# Substitutions in a minibinder against YvaF

The starting design is a 66-residue helical minibinder with no reliably modelled position on its target, YvaF, an uncharacterized HTH-type transcriptional regulator from Bacillus subtilis. All structures and outcomes here are computed, with no measurements behind them.

Target sequence: MDKRILAETFRLIKQKGFSFTMNDLAAALGTSKRTLYAYYSSKDQLVEAVVEQFIAEMKQIERDIYENESLNVLEKVKQMLISLPQGMELLNMGLLNELKKYHYDAWLTLDAFIKEEWAIVLALLNECKQQKRIRNINPDLFVHMYIGSINQVYDPEYPLKHQFTTGEVLESIVDVLFNGITADEEADAT

Starting binder sequence: DDDGLSDNQRSWKLYYRLADAIRGGPLSAEEKKRIFREVIAEARRHGFIDLARNAEYYLAEVEANQ

Co-folded model of the target and the binder:
């Protein structure tokens, strides 16, 4: 029952943002508000549970990438840099701003998770350096450049937002940051 | 030690523990070093050589900044 409540709440958040009502949710589930309040004592508690379930799902994506033995550490980092921000597409900048404004404790939980995720990326980049899969770059500087790049995607006034999907932009950012923009020399290819 | 985890699950838990210490907010240098040493010991005990070297890098970095 509580998994159904959280899944339907997430669907309503995608439709209406955080302005959805407990009546909307009860109607969608074919139940009463009294039944909902037996599981979650307030809308704030429900929103916190949705955020916690979202974080658990993101952590599963990470675990699946890391545990994929067909990927080397460089491939794992690239997939994490695309998949984690793309997975957060459902919590776009408008929803994140609403979350911070109207459900601050849930926002604090999400913000702490995001900071932990960057520490994981830093650790994996250092492993890439130790395995000599990337140059001896500063991993902190790289992460800051990447964060700066993706902040444009989540800026509501970003002029290219309607020309490309989030996934297309993320893949382009990762490609440029890892491979550069200079053309390959294929004269010796056989 | 027999917690029912696969090696990949066990190594990933150690990576989370390493990452938390790298970016841990109020952790002192001594607390970070203790955690890094614990991660190194566990990684070597389970044969996670690359993870152990990774944690050794961060331990050395903290030691160099003192």
């Amino acid at each position: 029952m509580d998994k159904r409540i959280l899944a339907e709440t997430f669907r309503l958040i995608k439709q209406k943002g955080f302005s959805f009502t407990m009546n909307d949710l009860a109607a969608a589930l074919g139940t009463s508000k009294r039944t909902l309040y037996a599981y979650y004592s307030s809308k704030d508690q429900l929103v916190e549970a949705v955020v916690e379930q979202f974080i658990a799902e993101m952590k599963q994506i990470e675990r699946d990438i890391y545990e994929n033995e067909s990927l080397n550490v460089l491939e794992k980092v690239k997939q994490m840099l695309i998949s984690l921000p793309q997975g957060m597409e459902l919590l776009n900048m408008g929803l994140l701003n609403e979350l911070k404004k109207y459900h601050y404790d849930a926002w604090l939980t999400l913000d702490a998770f995001i900071k932990e995720e960057w520490a994981i990326v830093l650790a994996l980049l250092n492993e890439c350096k130790q395995q000599k899969r990337i140059r001896n770059i500063n991993p902190d500087l790289f992460v800051h450049m990447y964060i700066g790049s993706i902040n444009q995607v989540y800026d509501p006034e970003y002029p290219l937002k309607h020309q490309f999907t989030t996934g297309e932009v993320l893949e382009s950012i990762v490609d440029v940051l890892f491979n550069g923009i200079t053309a390959d020399e294929e004269a010796d290819a056989t | 030690d027999d917690d029912g985890l696969s090696d990949n699950q066990r190594s990933w838990k150690l990576y989370y523990r390493l990452a938390d210490a790298i970016r841990g907010g109020p952790l002192s240098a001594e607390e970070k070093k203790r955690i890094f040493r614990e991660v190194i010991a566990e990684a070597r005990r389970h044969g996670f050589i690359d993870l152990a070297r990774n944690a050794e890098y961060y331990l050395a970095e903290v030691e160099a900044n003192q």

Each design is built on, and compared with, the best so far, called the incumbent.

## Tyr16→Arg/Tyr58→Trp

Predicted affinity is higher with Tyr16→Arg/Tyr58→Trp, and this design becomes the incumbent. The binder now takes a defined position. Arg16, on its first helix, forms salt bridges with target Glu62 and Glu117, while Trp58, on its third, rests against target Leu122. Charge pairing and hydrophobic burial could both help, but their contributions cannot be separated here.

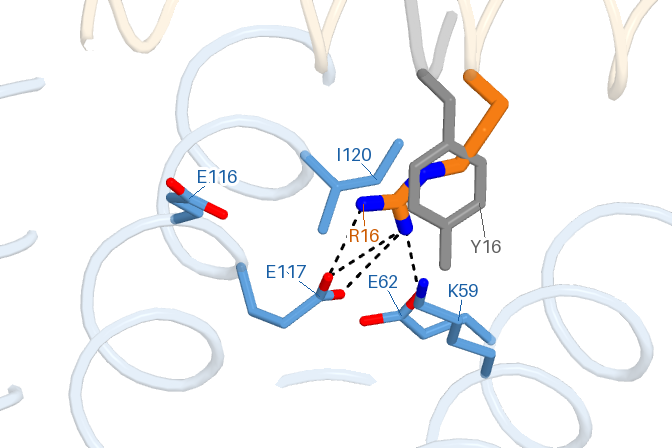
Tyr16→Arg, with the old side chain gray, the new one orange, and target residues including Glu62 and Glu117 blue. In every panel, a dashed line is a polar contact in that particular model; the discussion ignores those that don't recur across predictions.

## Ser11→Phe/Arg16→His

Ser11→Phe/Arg16→His gives far lower predicted affinity and is dropped. In the incumbent, Ser11 lies against target Tyr66 and hydrogen-bonds to it, and Arg16 pairs with the target's glutamates; now the binder cannot be placed reliably. Phenylalanine may crowd Tyr66, and histidine, shorter and mostly neutral, is probably a poor partner for the acids.

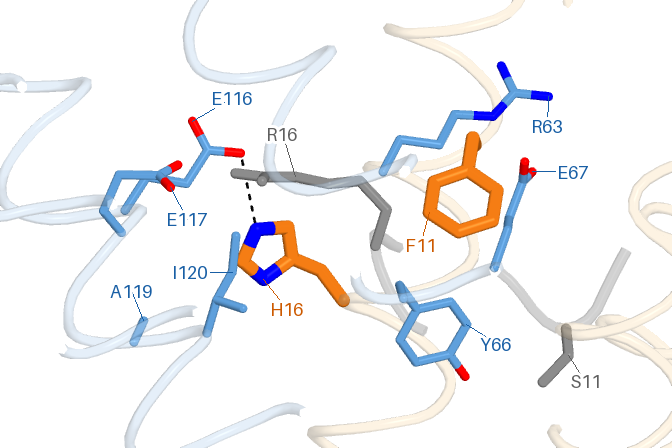
Ser11→Phe and Arg16→His, with target Tyr66, Glu116 and Glu117.

## Asp20→Arg

With Asp20→Arg alone, predicted affinity is higher, and the substitution is kept. The aspartate, on the first helix, has no lasting partner, whereas arginine lies along target Glu116 and forms a salt bridge with it. Binder Arg16 also reaches Glu116, though it comes close to the like charge of target Lys59. Reversing the charge appears to suit this acidic patch.

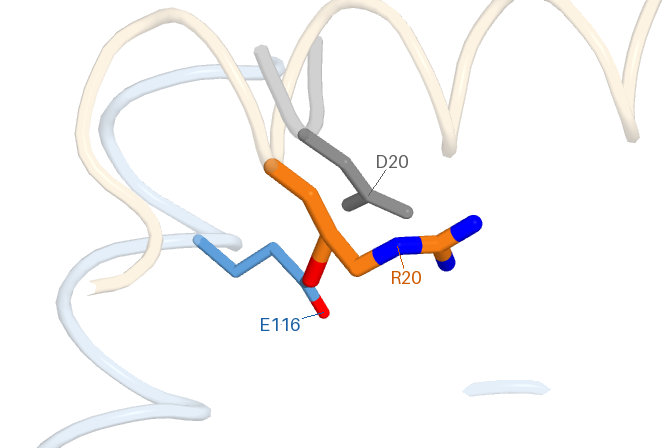
Asp20→Arg beside target Glu116.

## Asn8→Ser/Arg23→Gln

Asn8→Ser/Arg23→Gln has higher predicted affinity and takes over as incumbent. Ser8 keeps the asparagine's contact with target Glu67 but, in this model, not its hydrogen bond to Glu69. In the binder's loop, position 23 trades target Ala119, Leu122 and a salt bridge with Asp140 for contact with Lys115, while binder Ile22 regains target Ala123. These exchanges do not obviously explain the gain.

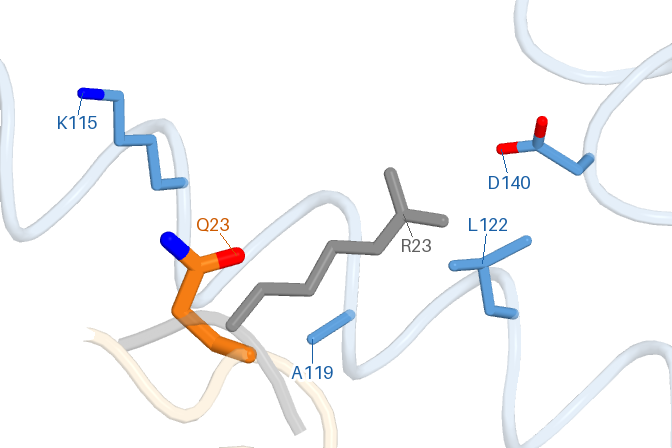
Arg23→Gln among target Lys115, Ala119, Leu122 and Asp140.

## Tyr15→Met/Ala21→Gly/Gly25→Pro/Asp50→Gln

Predicted affinity is slightly higher for Tyr15→Met/Ala21→Gly/Gly25→Pro/Asp50→Gln, and all four carry forward. Met15, on the first helix, still touches target Tyr66 and Ala123, but gives up the tyrosine's packing against Leu124 and its hydrogen bonds to Glu127 and the target backbone. Pro25 brings the binder's loop against target Ala112 and Glu116.

On the third helix, Gln50 removes a negative charge near target Glu127, at the cost of a hydrogen bond to Gln131. Binder position 21 stays out of the interface. The small gain may be the balance of opposing effects.

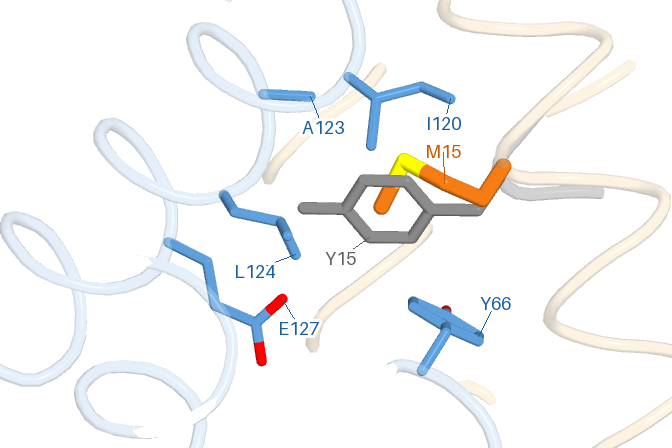
Tyr15→Met, with target Tyr66, Ala123, Leu124 and Glu127.

## Trp58→Lys

Trp58→Lys leaves predicted affinity far lower, so the incumbent stands. The indole covers target Leu122, while lysine finds no stable partner. Binder Met15 and Arg16 pick up target Ile120, but binder Ala19 and Ile22 lose target Ala119 and Ala123, respectively. This single change suggests that the tryptophan is a hydrophobic anchor.

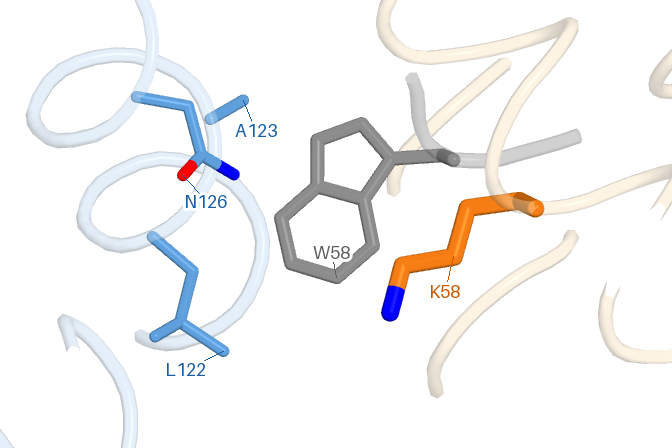
Trp58→Lys near target Leu122, Ala123 and Asn126.

## Trp58→Thr

With Trp58→Thr, predicted affinity is again far lower, and tryptophan stays. Threonine also loses the contact with target Leu122. Since it is neutral, the simplest reading of both designs is that the broad ring surface is missed, whatever charge replaces it.

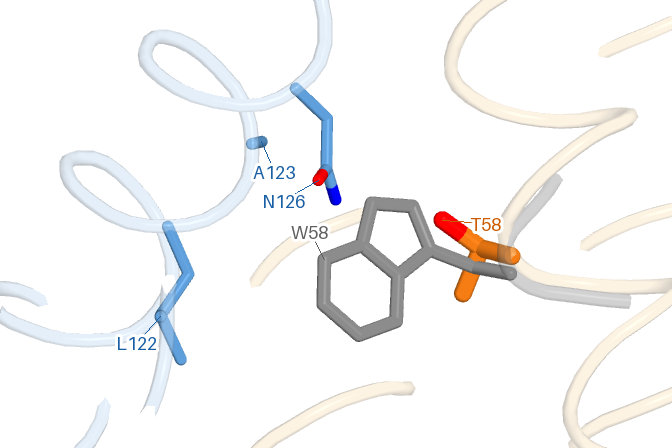
Trp58→Thr near target Leu122, Ala123 and Asn126.

## Ser11→Trp/Met15→Trp/Ile22→Met/Asn54→Trp

The design with Ser11→Trp/Met15→Trp/Ile22→Met/Asn54→Trp has far lower predicted affinity and is set aside. The original residues sit closely against target Tyr66, Ala119 and Ala123, with binder Asn54 hydrogen-bonding to target Asn126 and the backbone of Ala123. No dependable arrangement survives. The added indoles plausibly overfill the interface, though none can be blamed individually.

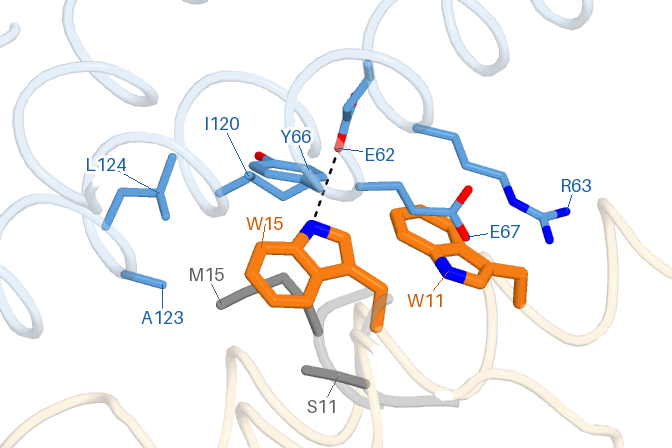
Ser11→Trp and Met15→Trp, with target Tyr66, Ile120 and Ala123.

## Ser8→Arg/Arg20→Tyr/Gln50→Asp/Trp58→Phe

For Ser8→Arg/Arg20→Tyr/Gln50→Asp/Trp58→Phe, predicted affinity is lower, and nothing is kept. Arg8 gains a salt bridge with target Glu69, but Tyr20 loses the one with Glu116 and only grazes that residue. Asp50 recovers its hydrogen bond to target Gln131 while returning a negative charge near Glu127. Phe58 meets target Ala123 and Asn126 instead of Leu122. The losses at binder positions 20 and 58 may outweigh the new bonds.

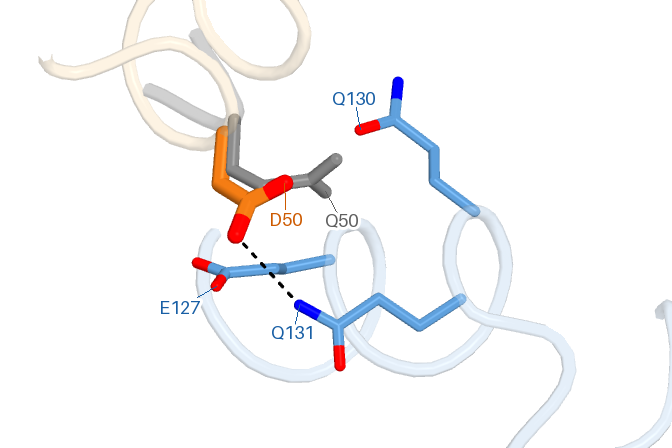
Gln50→Asp, with target Glu127, Gln130 and Gln131.

## Ser8→Ala/Arg20→Glu

Ser8→Ala/Arg20→Glu lowers predicted affinity, leaving the incumbent in place. Alanine still touches target Glu67 but cannot make the hydrogen bond to Glu69 that Ser8 shows in the current incumbent. Glu20 faces target Glu116 with a like charge where there was a salt bridge. Repulsion is a likely contributor, consistent with the earlier gain from Asp20→Arg.

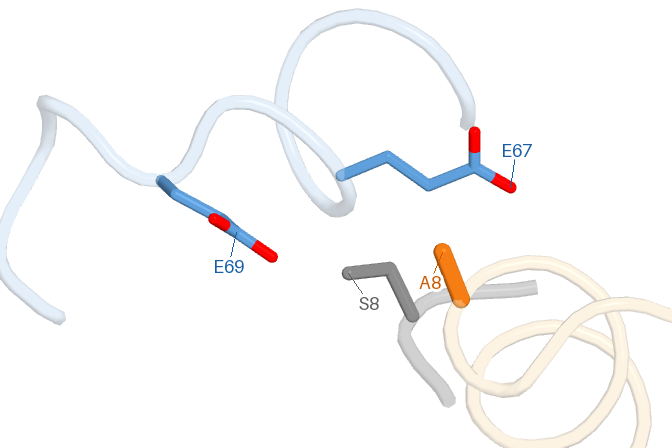
Ser8→Ala beside target Glu67 and Glu69.

## Met15→Arg/Ile22→Leu/Gly24→Glu/Asn54→Ala

Predicted affinity is far lower with Met15→Arg/Ile22→Leu/Gly24→Glu/Asn54→Ala, which is discarded. The binder has no trustworthy placement, so only the old contacts offer clues. Arg15 brings charge to where methionine meets target Tyr66 and Ala123, Glu24 adds an acid near target Glu116, and Ala54 cannot make the asparagine's hydrogen bonds. Leu22 may also fit differently over target Ala119 and Ala123.

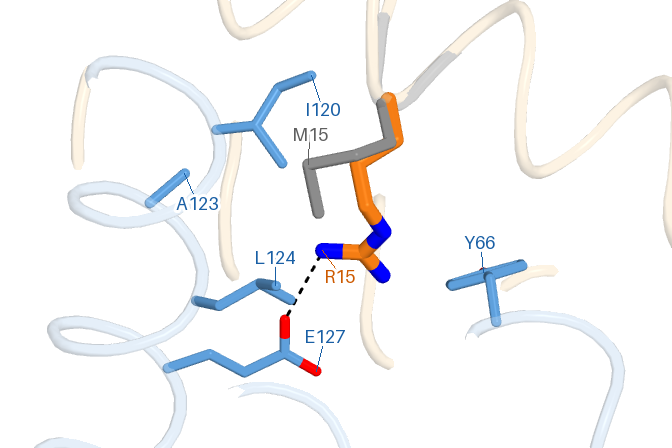
Met15→Arg, with target Tyr66, Ala123 and Glu127.

## Gly24→Ala/Gln50→Asp

Gly24→Ala/Gln50→Asp leaves predicted affinity essentially unchanged, and the incumbent holds. Loop position 24 goes from glancing contacts to none that persist. Asp50 again combines a hydrogen bond to target Gln131 with a like charge near Glu127, effects that may cancel. Binder Arg20 also loses its salt bridge to target Glu116, so that particular pairing does not seem indispensable.

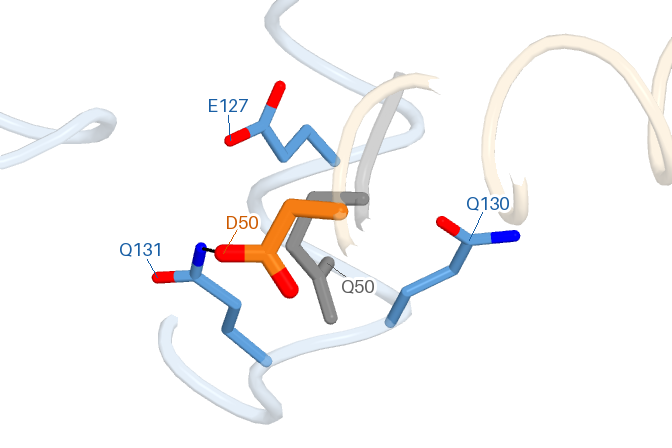
Gln50→Asp near target Glu127, Gln130 and Gln131.

## Met15→Phe

With Met15→Phe, predicted affinity is about the same, and methionine is retained. The ring keeps target Tyr66 and Ala123 and adds Ile120 and Leu124. Meanwhile, binder Trp12 exchanges target Glu62 and Ile120 for Lys59, so the larger side chain may simply redistribute the packing.

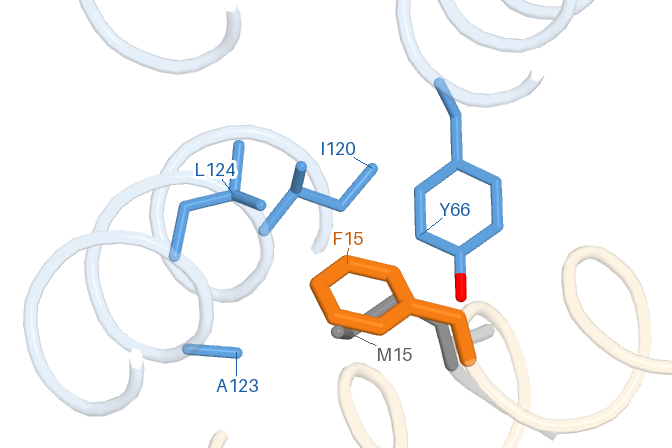
Met15→Phe among target Tyr66, Ile120, Ala123 and Leu124.

## Arg16→Asp/Arg20→Tyr/Gln23→Phe/Pro25→Thr

Arg16→Asp/Arg20→Tyr/Gln23→Phe/Pro25→Thr yields far lower predicted affinity and goes no further. The binder no longer settles convincingly on the target. The arginines that pair with target Glu116 and Glu117 are gone, one replaced by an acid, making lost charge complementarity a likely cause. Disturbing the loop's contacts with target Ala112, Lys115 and Ala119 could add to it.

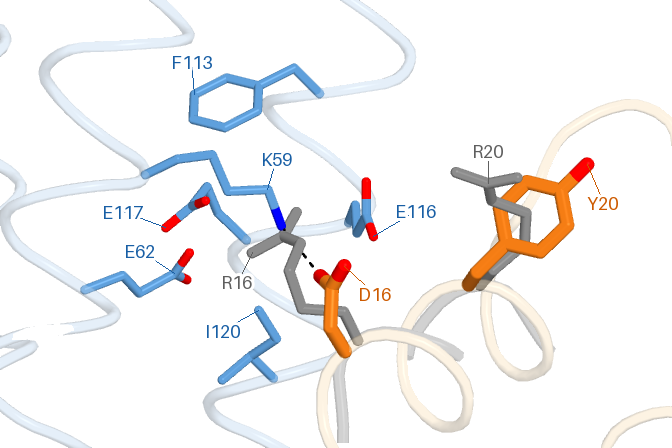
Arg16→Asp and Arg20→Tyr, with target Lys59, Glu116 and Glu117.

## Ala19→Met/Asn54→Gln

Predicted affinity falls far below the incumbent's with Ala19→Met/Asn54→Gln, and neither is adopted. Met19 keeps the alanine's contacts with target Ala119 and Ile120 and extends to Glu62 and Glu117. Gln54 still hydrogen-bonds to target Asn126 but leaves Ala123 for Glu127 and Gln130. Binder Trp12 loses target Ile120, and binder Met15 loses Ala123. The longer side chains, despite their new partners, may disturb the close fit of the helices.

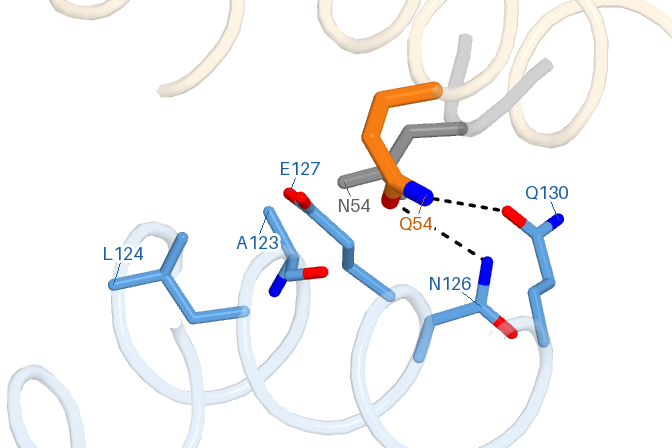
Asn54→Gln, with target Ala123, Asn126, Glu127 and Gln130.

## Ile22→Trp

Ile22→Trp makes little difference to predicted affinity, so isoleucine remains. At the end of the first helix, tryptophan keeps target Ala119 but loses Ala123. The binder's third helix sheds contacts, including the hydrogen bond from Asn54 to the target backbone, while binder Met15 and Arg16 gain target Ile120. These shifts may offset each other.

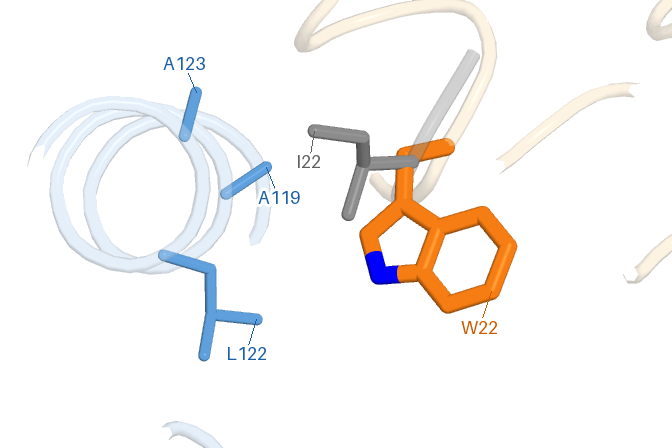
Ile22→Trp beside target Ala119, Leu122 and Ala123.

## The final design and what YvaF favors

The best design is the incumbent established by Tyr15→Met/Ala21→Gly/Gly25→Pro/Asp50→Gln, which also carries Asn8→Ser/Tyr16→Arg/Asp20→Arg/Arg23→Gln/Tyr58→Trp. Its predicted affinity is far higher than the starting design's, although the interface is modelled with only moderate confidence.

Final binder sequence: DDDGLSDSQRSWKLMRRLARGIQGPPLSAEEKKRIFREVIAEARRHGFIQLARNAEYWLAEVEANQ

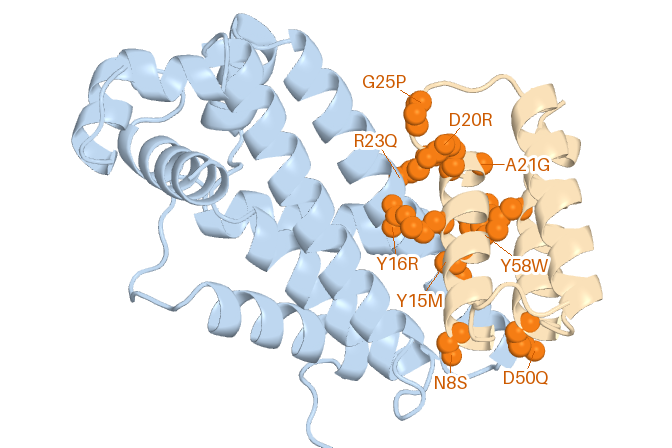
The final complex, with the target pale blue, the binder pale orange, and side chains that differ from the start as orange spheres.

The predictions favor a binder that combines a hydrophobic anchor with positive charge. Single substitutions give the firmest evidence: tryptophan at binder position 58, over target Leu122, is much preferred to lysine or threonine, and arginine at position 20 is preferred to aspartate near target Glu116. Binder Arg16, facing target Glu116 and Glu117, is present in every reliably placed design, though never changed alone.

Around these, the models favor compact binder residues: Ser11 against target Tyr66, Ala19 against target Ala119 and Ile120, and Asn54 bonding to target Ala123 and Asn126. That evidence comes only from combined substitutions. Binder Trp12, never varied, and the loop residues Gln23 and Pro25 extend the packing. Binder position 15 accepts methionine or phenylalanine, and position 22 isoleucine or tryptophan. The predictions argue against acids at binder positions 16 and 20, losing the indole at 58, and added bulk at 11, 19 and 54.